# Fitting a nanobody to the YdeF helix-turn-helix domain

The target is the GntR-type helix-turn-helix domain of YdeF, an uncharacterized transcriptional regulator from Bacillus subtilis: KPIYKALAGQLEQDILNGVLLPGTKLPPQRELADYLDLNVSTISKAFKVCELKGLLSATVGSGTFVSYD

The starting binder is a nanobody: EVQLVESGGGLVQPGGSLRLSCAASGFTFSSSDMSWVRQAPGKGLEWIGRIKSDGSTNYNPSLKSLVTISRDNSKNTLYLQMNSLRAEDTATYYCAKDKGGLSIPLTILGIEYWGQGTTVTVSS

Predicted starting complex, target first:
Amino acid sequence: KPIYKALAGQLEQDILNGVLLPGTKLPPQRELADYLDLNVSTISKAFKVCELKGLLSATVGSGTFVSYD
Amino acid sequence: EVQLVESGGGLVQPGGSLRLSCAASGFTFSSSDMSWVRQAPGKGLEWIGRIKSDGSTNYNPSLKSLVTISRDNSKNTLYLQMNSLRAEDTATYYCAKDKGGLSIPLTILGIEYWGQGTTVTVSS
Repeated sequence: KPIYKALAGQLEQDILNGVLLPGTKLPPQRELADYLDLNVSTISKAFKVCELKGLLSATVGSGTFVSYD
Repeated sequence: EVQLVESGGGLVQPGGSLRLSCAASGFTFSSSDMSWVRQAPGKGLEWIGRIKSDGSTNYNPSLKSLVTISRDNSKNTLYLQMNSLRAEDTATYYCAKDKGGLSIPLTILGIEYWGQGTTVTVSS
């Protein structure tokens, strides 16, 4: 199982279970990559999976936020 | 070497209460964020909550009414108080050290060291 899919799955679980509430601002992708010791591209792919599911939204200049579309 | 040793597990009747302890060593406990996680038989990991070094807590909303996490920095000990226990609370309970340094809880993803776990069985 690709690492980015596992990361996306955990983020989805935390969002759906209410650990990460709508409106929560996620750390910048580079910061999260450093924290998890992963490539930024892995974080970017995981965020994209969640965005396509309506769990995250990105706003240019403001960052990535938890959402329920 | 980081060590996390849980204790206090055992058999408890439904409706009962139990306090788990976790003895920590090998790192500066007073400056570390700590979590509890559980795993019911045949199920995945379920993050219970986190207590930061400043004493503030974040809880899994589905468990918030059942649990209280606390710490005693003078004893290097993390605690999990559980109340009104039900059969579905039967699980292995893990003490965990968070990596820390993020503004949001990453739950399982934020954990860098795990204890061996202590088993709680809720049954009559």

Every structure and binding effect here is computed, not measured. Numbering runs sequentially along each chain rather than following an antibody scheme.

The site spans two helical stretches of the target, Leu7 to Asn17 and Glu31 to Leu36, and the loop between them. The nanobody meets it mainly with residues 99 to 109 of CDR3, its third binding loop, while its framework residues Trp47 and Pro61 rest against target Val19. Every mutation is in the binder, and each design is built from and compared with the reference, the best design so far.

## Design 1

Q: Does Gly100→Asp/Gly101→Ser/Ile104→Gly weaken or strengthen binding to the target?

A: It weakens predicted binding, so the starting nanobody remains the reference. There, Gly100 hydrogen-bonds through its backbone to target Tyr35, Gly101 grazes target Glu31, and Ile104 covers target Leu20, Thr24, Leu26 and Pro27. The variant cannot be placed reliably, but removing the side chain from that largely hydrophobic patch is a plausible cost.

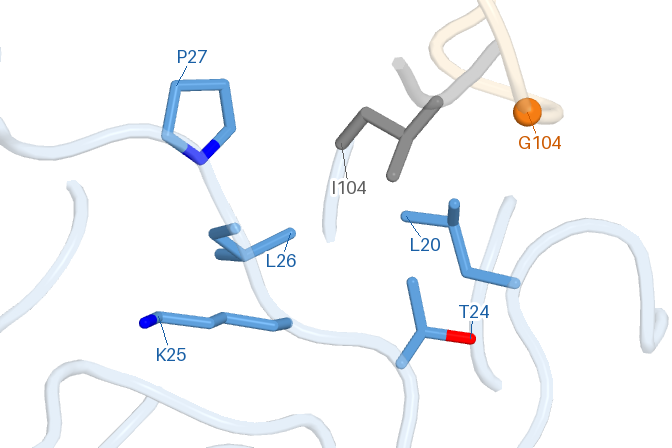
Ile104→Gly beside target Leu20, Thr24, Leu26 and Pro27, with the old side chain gray, the new orange and target residues blue. In every panel, a dashed line is a polar contact in that particular model; a bond that most other predictions lack is treated as absent in the text.

## Design 2

Q: Could Gly100→Asp/Ile104→Gly weaken the interaction with the target?

A: Yes, it likely does, and the reference stands. The pose is again uncertain, so a loss does not require Ser101. Glycine at 104 offers no side chain and loosens the backbone, which makes it a suspect, though it is not tested alone.

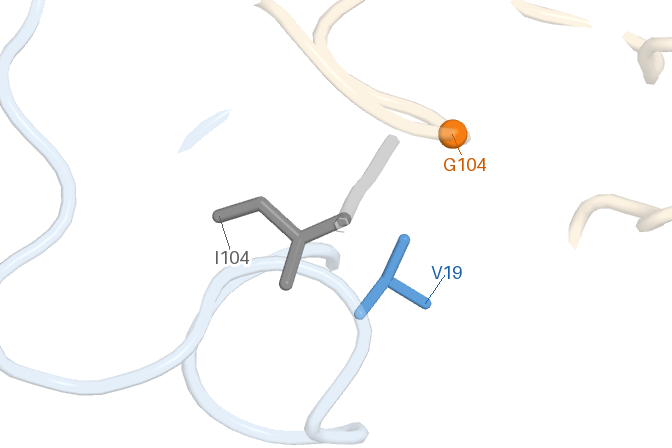
Ile104→Gly with target Val19, the old binder overlaid on the new pose.

## Design 3

Q: Can anyone tell me whether Gly101→Val/Leu102→Phe loses or gains affinity relative to the reference?

A: It loses predicted affinity and is dropped. Leu102 lies against target Pro27, Glu31 and Tyr35 in the reference. Both mutations add bulk, and valine also restricts the backbone, but without a dependable pose we cannot assign the blame.

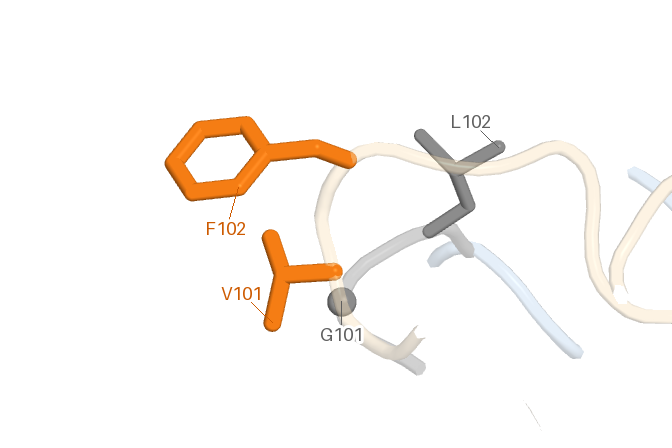
Gly101→Val/Leu102→Phe, the old binder overlaid on the new pose, with no target residue near enough to draw.

## Design 4

Q: Does Lys99→Phe/Leu102→Met weaken or strengthen binding?

A: It weakens modelled binding, and we keep neither mutation. Lys99 leans on target Tyr35 and hydrogen-bonds to its backbone, while Leu102 touches the same tyrosine. A phenylalanine side chain cannot donate such a bond, which may matter, although the new contacts are unresolved.

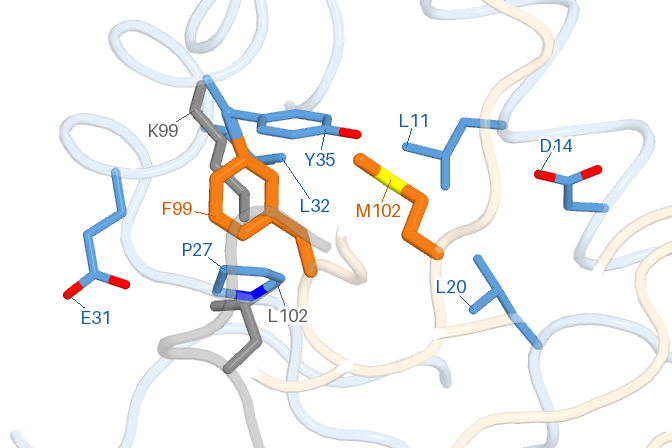
Lys99→Phe/Leu102→Met in overlay, with target residues including Pro27, Glu31, Leu32 and Tyr35.

## Design 5

Q: Could Lys99→Thr/Ile104→Tyr/Pro105→Val weaken the interaction?

A: Yes, the predicted loss is large, so the reference holds. The mutations reach Lys99 on target Tyr35, Ile104 on the target's loop and Pro105 on target Leu20. No trustworthy pose emerges, perhaps because two contact regions and a stiffening proline all change together.

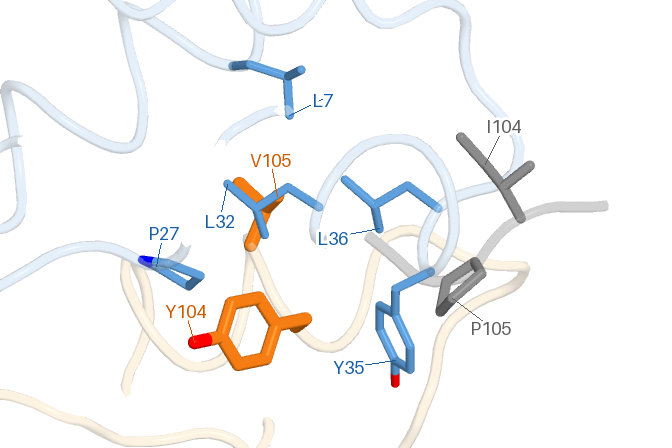
Ile104→Tyr/Pro105→Val in overlay, with target Leu7, Pro27, Leu32, Tyr35 and Leu36.

## Design 6

Q: Would you say Leu102→Gln/Thr107→Arg loses or gains affinity?

A: It is expected to lose affinity and is set aside. Thr107 hydrogen-bonds to target Gln10 and Asp14 and fits against Asp14 and Val19. Arginine may be too long for that spot, and glutamine makes position 102 more polar, but the modelled placement is too uncertain to check either idea.

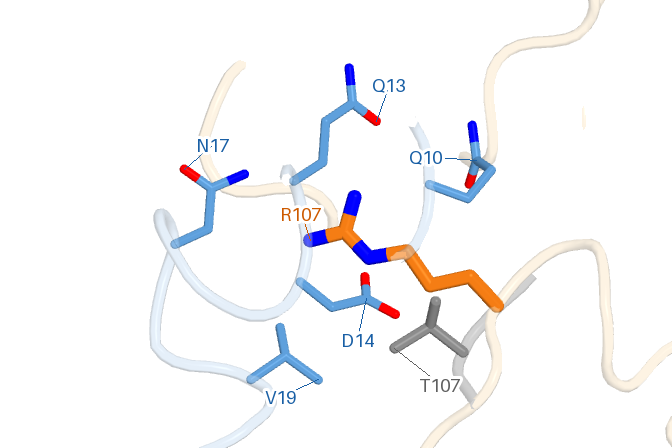
Thr107→Arg among target Gln10, Gln13, Asp14, Asn17 and Val19.

## Design 7

Q: Does Asp33→Tyr/Ile108→Leu weaken or strengthen binding?

A: It strengthens predicted binding and becomes the reference. Binder position 33, in CDR1, has no lasting target contact before or after. Ile108 sits against target Gln10, whereas Leu108 only brushes it. These contacts do not explain the gain, and neither mutation can claim it alone.

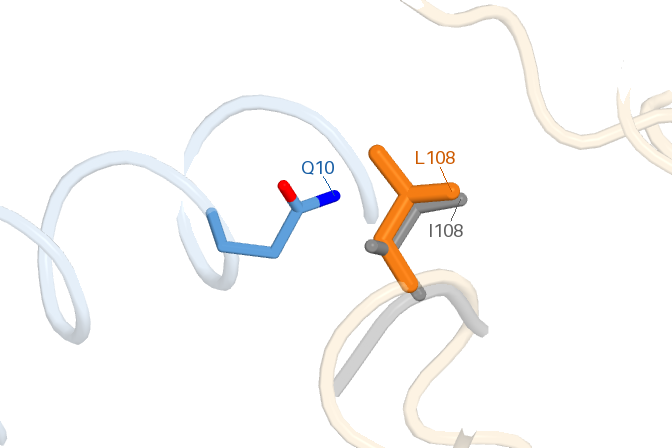
Ile108→Leu beside target Gln10.

## Design 8

Q: Could Thr107→Ser weaken the interaction?

A: Yes, it likely does, so design 7 stays the reference. Serine keeps threonine's hydroxyl but lacks its methyl group. It bonds to target Asp14 through backbone and side chain, yet gives up the Gln10 bond and the packing against Asp14 and Val19. Binder Leu106 also leaves target Tyr35. These losses seem to outweigh new contacts from Ile104 to target Thr24 and Leu109 to target Leu11.

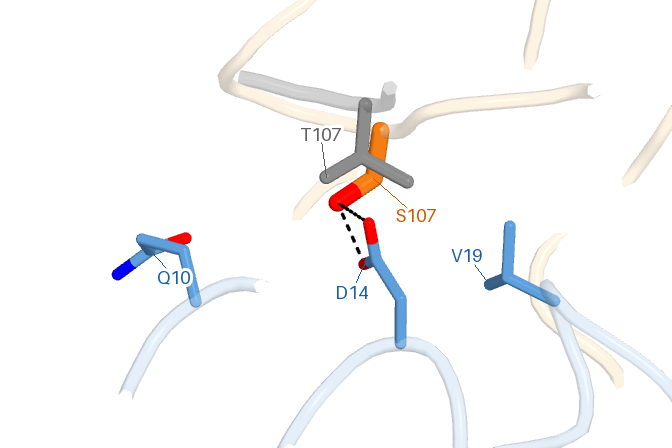
Thr107→Ser with target Gln10, Asp14 and Val19.

## Design 9

Q: Can you tell me whether Tyr33→Asp/Gly100→Asp/Thr107→Ser loses or gains affinity?

A: Neither; computed affinity is about the same, and the reference is unchanged. Binder residue 33 still makes no steady contact, and Ser107 again bonds to target Asp14 but not Gln10. Asp100 only skims target Tyr35, without glycine's backbone bond, while Leu102 gains target Leu32. Since Ser107 alone is unfavorable, the other mutations apparently compensate.

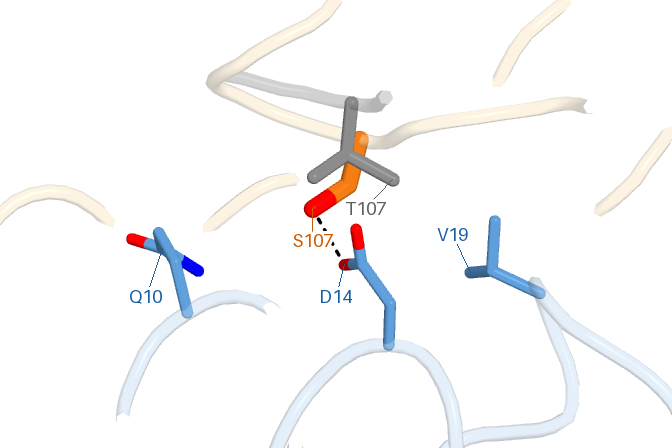
Thr107→Ser near target Gln10, Asp14 and Val19.

## Design 10

Q: Does Pro105→Arg/Thr107→Asn weaken or strengthen binding?

A: It greatly weakens predicted binding and is discarded. In the reference, Pro105 and Thr107 both touch target Val19, and the threonine bonds to target Gln10 and Asp14. The variant finds no convincing pose. Flexible, charged arginine may suit this nonpolar spot poorly, and asparagine may not reproduce the hydroxyl's bonds.

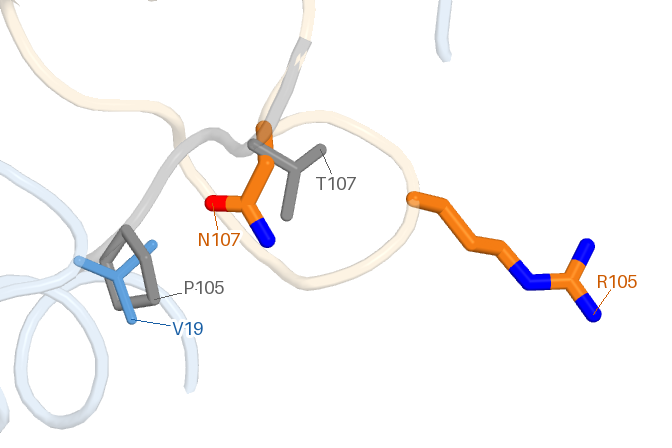
Pro105→Arg/Thr107→Asn in overlay, with target Val19.

## Design 11

Q: Could Gly100→Pro weaken the interaction?

A: Yes, the model predicts a severe loss, so glycine stays. Gly100 makes a backbone hydrogen bond to target Tyr35, while the proline variant has no reliable placement. Design 9 gets by without that bond, so the likelier problem is that proline's ring forbids a backbone shape the loop needs.

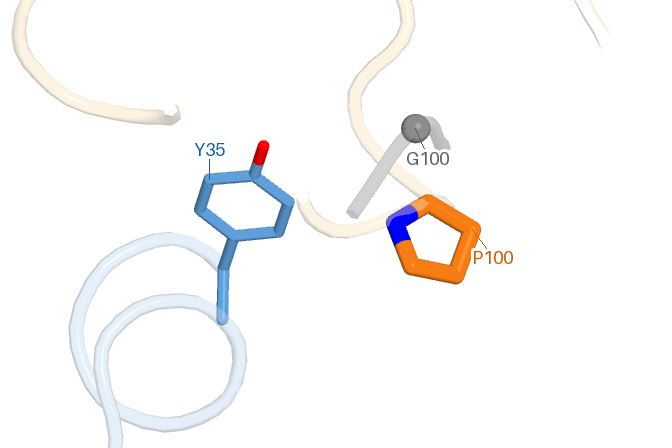
Gly100→Pro beside target Tyr35.

## Design 12

Q: Who can tell me whether Gly100→Glu/Thr107→Ser loses or gains affinity?

A: Neither gain nor loss is predicted, and design 7 remains the reference. Glu100 has only glancing contact with target Tyr35, Ser107 holds target Asp14 without Gln10, and Leu102 trades target Pro27 for Leu32. Only Glu100 separates this design from design 8, so it appears to offset the serine's cost, perhaps by shifting the loop.

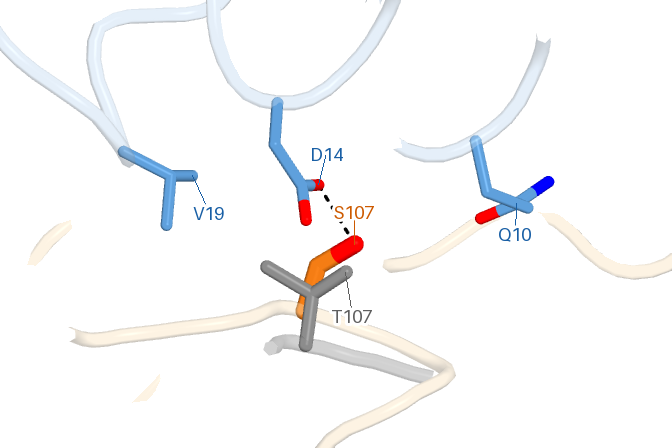
Thr107→Ser alongside target Gln10, Asp14 and Val19.

## Design 13

Q: Does Leu108→Tyr weaken or strengthen binding?

A: It sharply weakens computed binding, and leucine is retained. Leu108 hardly reaches target Gln10, yet tyrosine leaves the complex without a credible pose. The larger, rigid ring may not fit. A light contact does not mean that a position accepts anything.

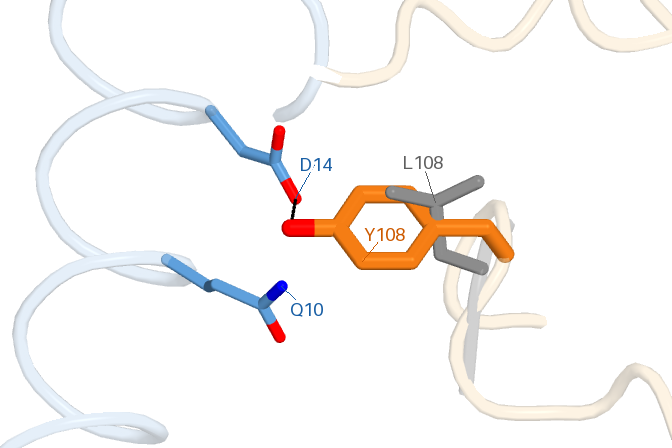
Leu108→Tyr in overlay, with target Gln10 and Asp14.

## Design 14

Q: Could Ser103→Lys/Thr107→Ser/Gly110→Ala weaken the interaction?

A: Unlikely; it is predicted to strengthen it, and all three mutations enter the reference. This time Ser107 hydrogen-bonds to both target Gln10 and Asp14, and Ile104 gains target Thr24. Position 103 has no stable contact either way, and Ala110, like the glycine, just grazes target Tyr35. Alanine might steady the loop, and lysine might complement the site's acidic residues from a distance, but the credit belongs to the combination.

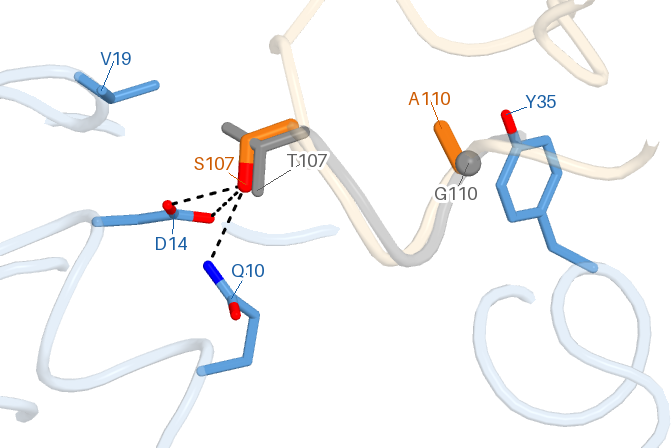
Thr107→Ser/Gly110→Ala with target Gln10, Asp14, Val19 and Tyr35.

## Design 15

Q: Could you tell me whether Leu102→Phe loses or gains affinity?

A: It gains predicted affinity and replaces design 14 as the reference. There, Leu102 touches target Pro27 and Tyr35; phenylalanine keeps both and adds Glu31. Its broad ring probably covers this surface better, as aromatic rings pair well with proline and tyrosine. Design 3's loss may therefore reflect Val101 or the different surrounding sequence.

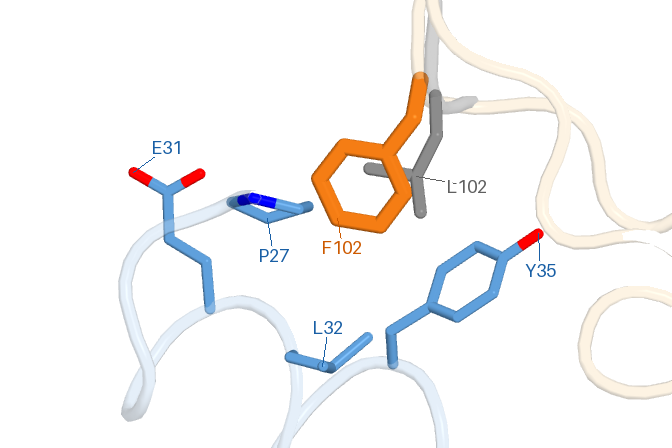
Leu102→Phe among target Pro27, Glu31, Leu32 and Tyr35.

## Design 16

Q: Does Lys99→Trp weaken or strengthen binding?

A: It weakens modelled binding by a wide margin, so lysine remains. Lys99 both lies along target Tyr35 and bonds to its backbone, a job suited to a slender chain with a polar tip. Bulky tryptophan probably cannot do both, though its position is too uncertain to inspect.

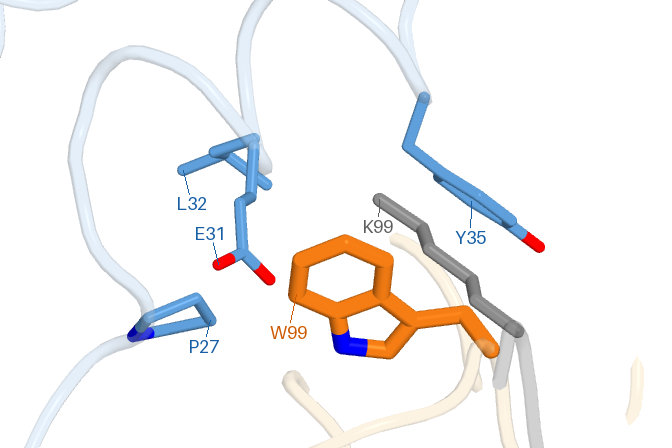
Lys99→Trp in overlay, with target Pro27, Glu31, Leu32 and Tyr35.

## Design 17

Q: Could Phe102→Thr/Pro105→Arg weaken the interaction?

A: Yes, a large loss is expected, and neither mutation is kept. They remove the ring on target Pro27, Glu31 and Tyr35 and the proline on target Val19, leaving no well-defined pose. Arg105 also appears in design 10, which makes it suspect, but it is never tested alone.

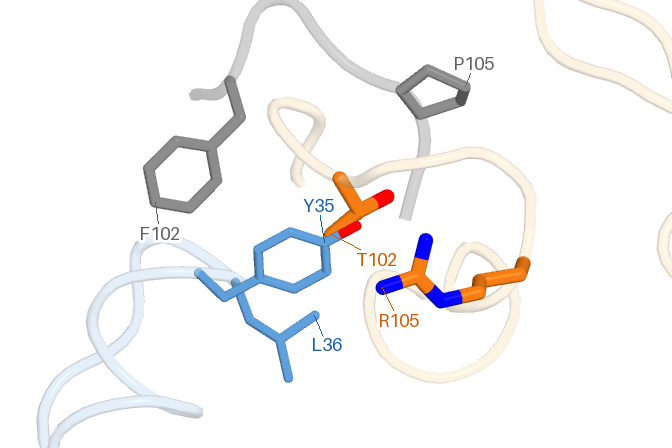
Phe102→Thr/Pro105→Arg in overlay, with target Tyr35 and Leu36.

## Design 18

Q: Would you say Phe102→Leu/Ser107→Thr/Ala110→Ser loses or gains affinity?

A: It loses computed affinity, and the reference stands. Leu102 keeps target Tyr35 but not Pro27 or Glu31. Thr107 fits against target Asp14 and Val19 and bonds to Asp14, but misses Gln10. Ser110 settles onto target Tyr35 as binder Leu106 leaves it. Given design 15, losing the phenylalanine probably explains part of the decline.

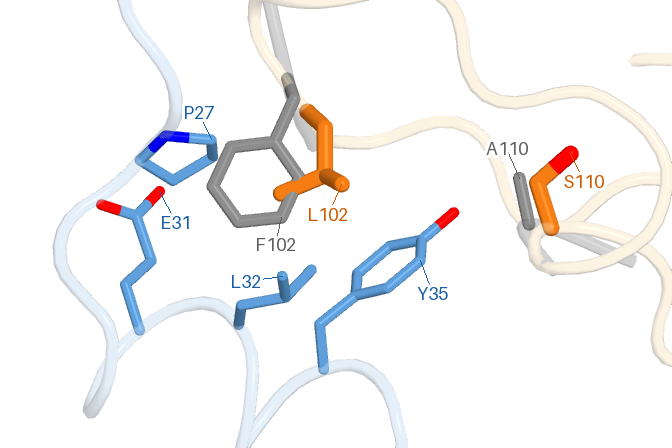
Phe102→Leu/Ala110→Ser with target Pro27, Glu31, Leu32 and Tyr35.

## What this target wants

The best overall is design 15, which carries Asp33→Tyr/Leu102→Phe/Ser103→Lys/Thr107→Ser/Ile108→Leu/Gly110→Ala: EVQLVESGGGLVQPGGSLRLSCAASGFTFSSSYMSWVRQAPGKGLEWIGRIKSDGSTNYNPSLKSLVTISRDNSKNTLYLQMNSLRAEDTATYYCAKDKGGFKIPLSLLAIEYWGQGTTVTVSS

Its predicted binding is far better than the starting nanobody's, and its interface is modelled with moderate confidence.

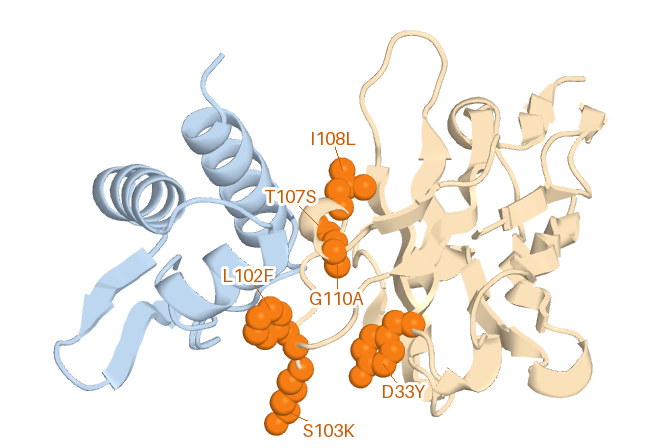
The whole final complex, with the target pale blue, the binder pale orange and side chains that differ from the start as orange spheres.

The predictions favor a largely hydrophobic CDR3 held by hydrogen bonds at two places. Around target Tyr35, they favor lysine at binder position 99, an adaptable backbone at 100, and phenylalanine at 102, which also covers target Pro27 and Glu31. At target Gln10 and Asp14, they favor a small hydroxyl side chain at 107 that reaches both; whether serine or threonine manages this depends on the surrounding sequence.

The best model also keeps Ile104 on the target's Leu20 to Pro27 loop, Pro105 on target Val19 and Leu108 on target Gln10. Binder Trp47, Pro61, Leu106 and Leu109 make contacts too, but are never varied. Binder Tyr33, Lys103, Leu108 and Ala110 arrive in favorable combinations, so their individual benefits are unknown.

The predictions argue against tryptophan at 99, proline at 100 and tyrosine at 108, each very costly alone. More tentatively, because the evidence comes from combined mutations, they disfavor valine at 101, glycine or tyrosine at 104, arginine at 105, and arginine or asparagine at 107.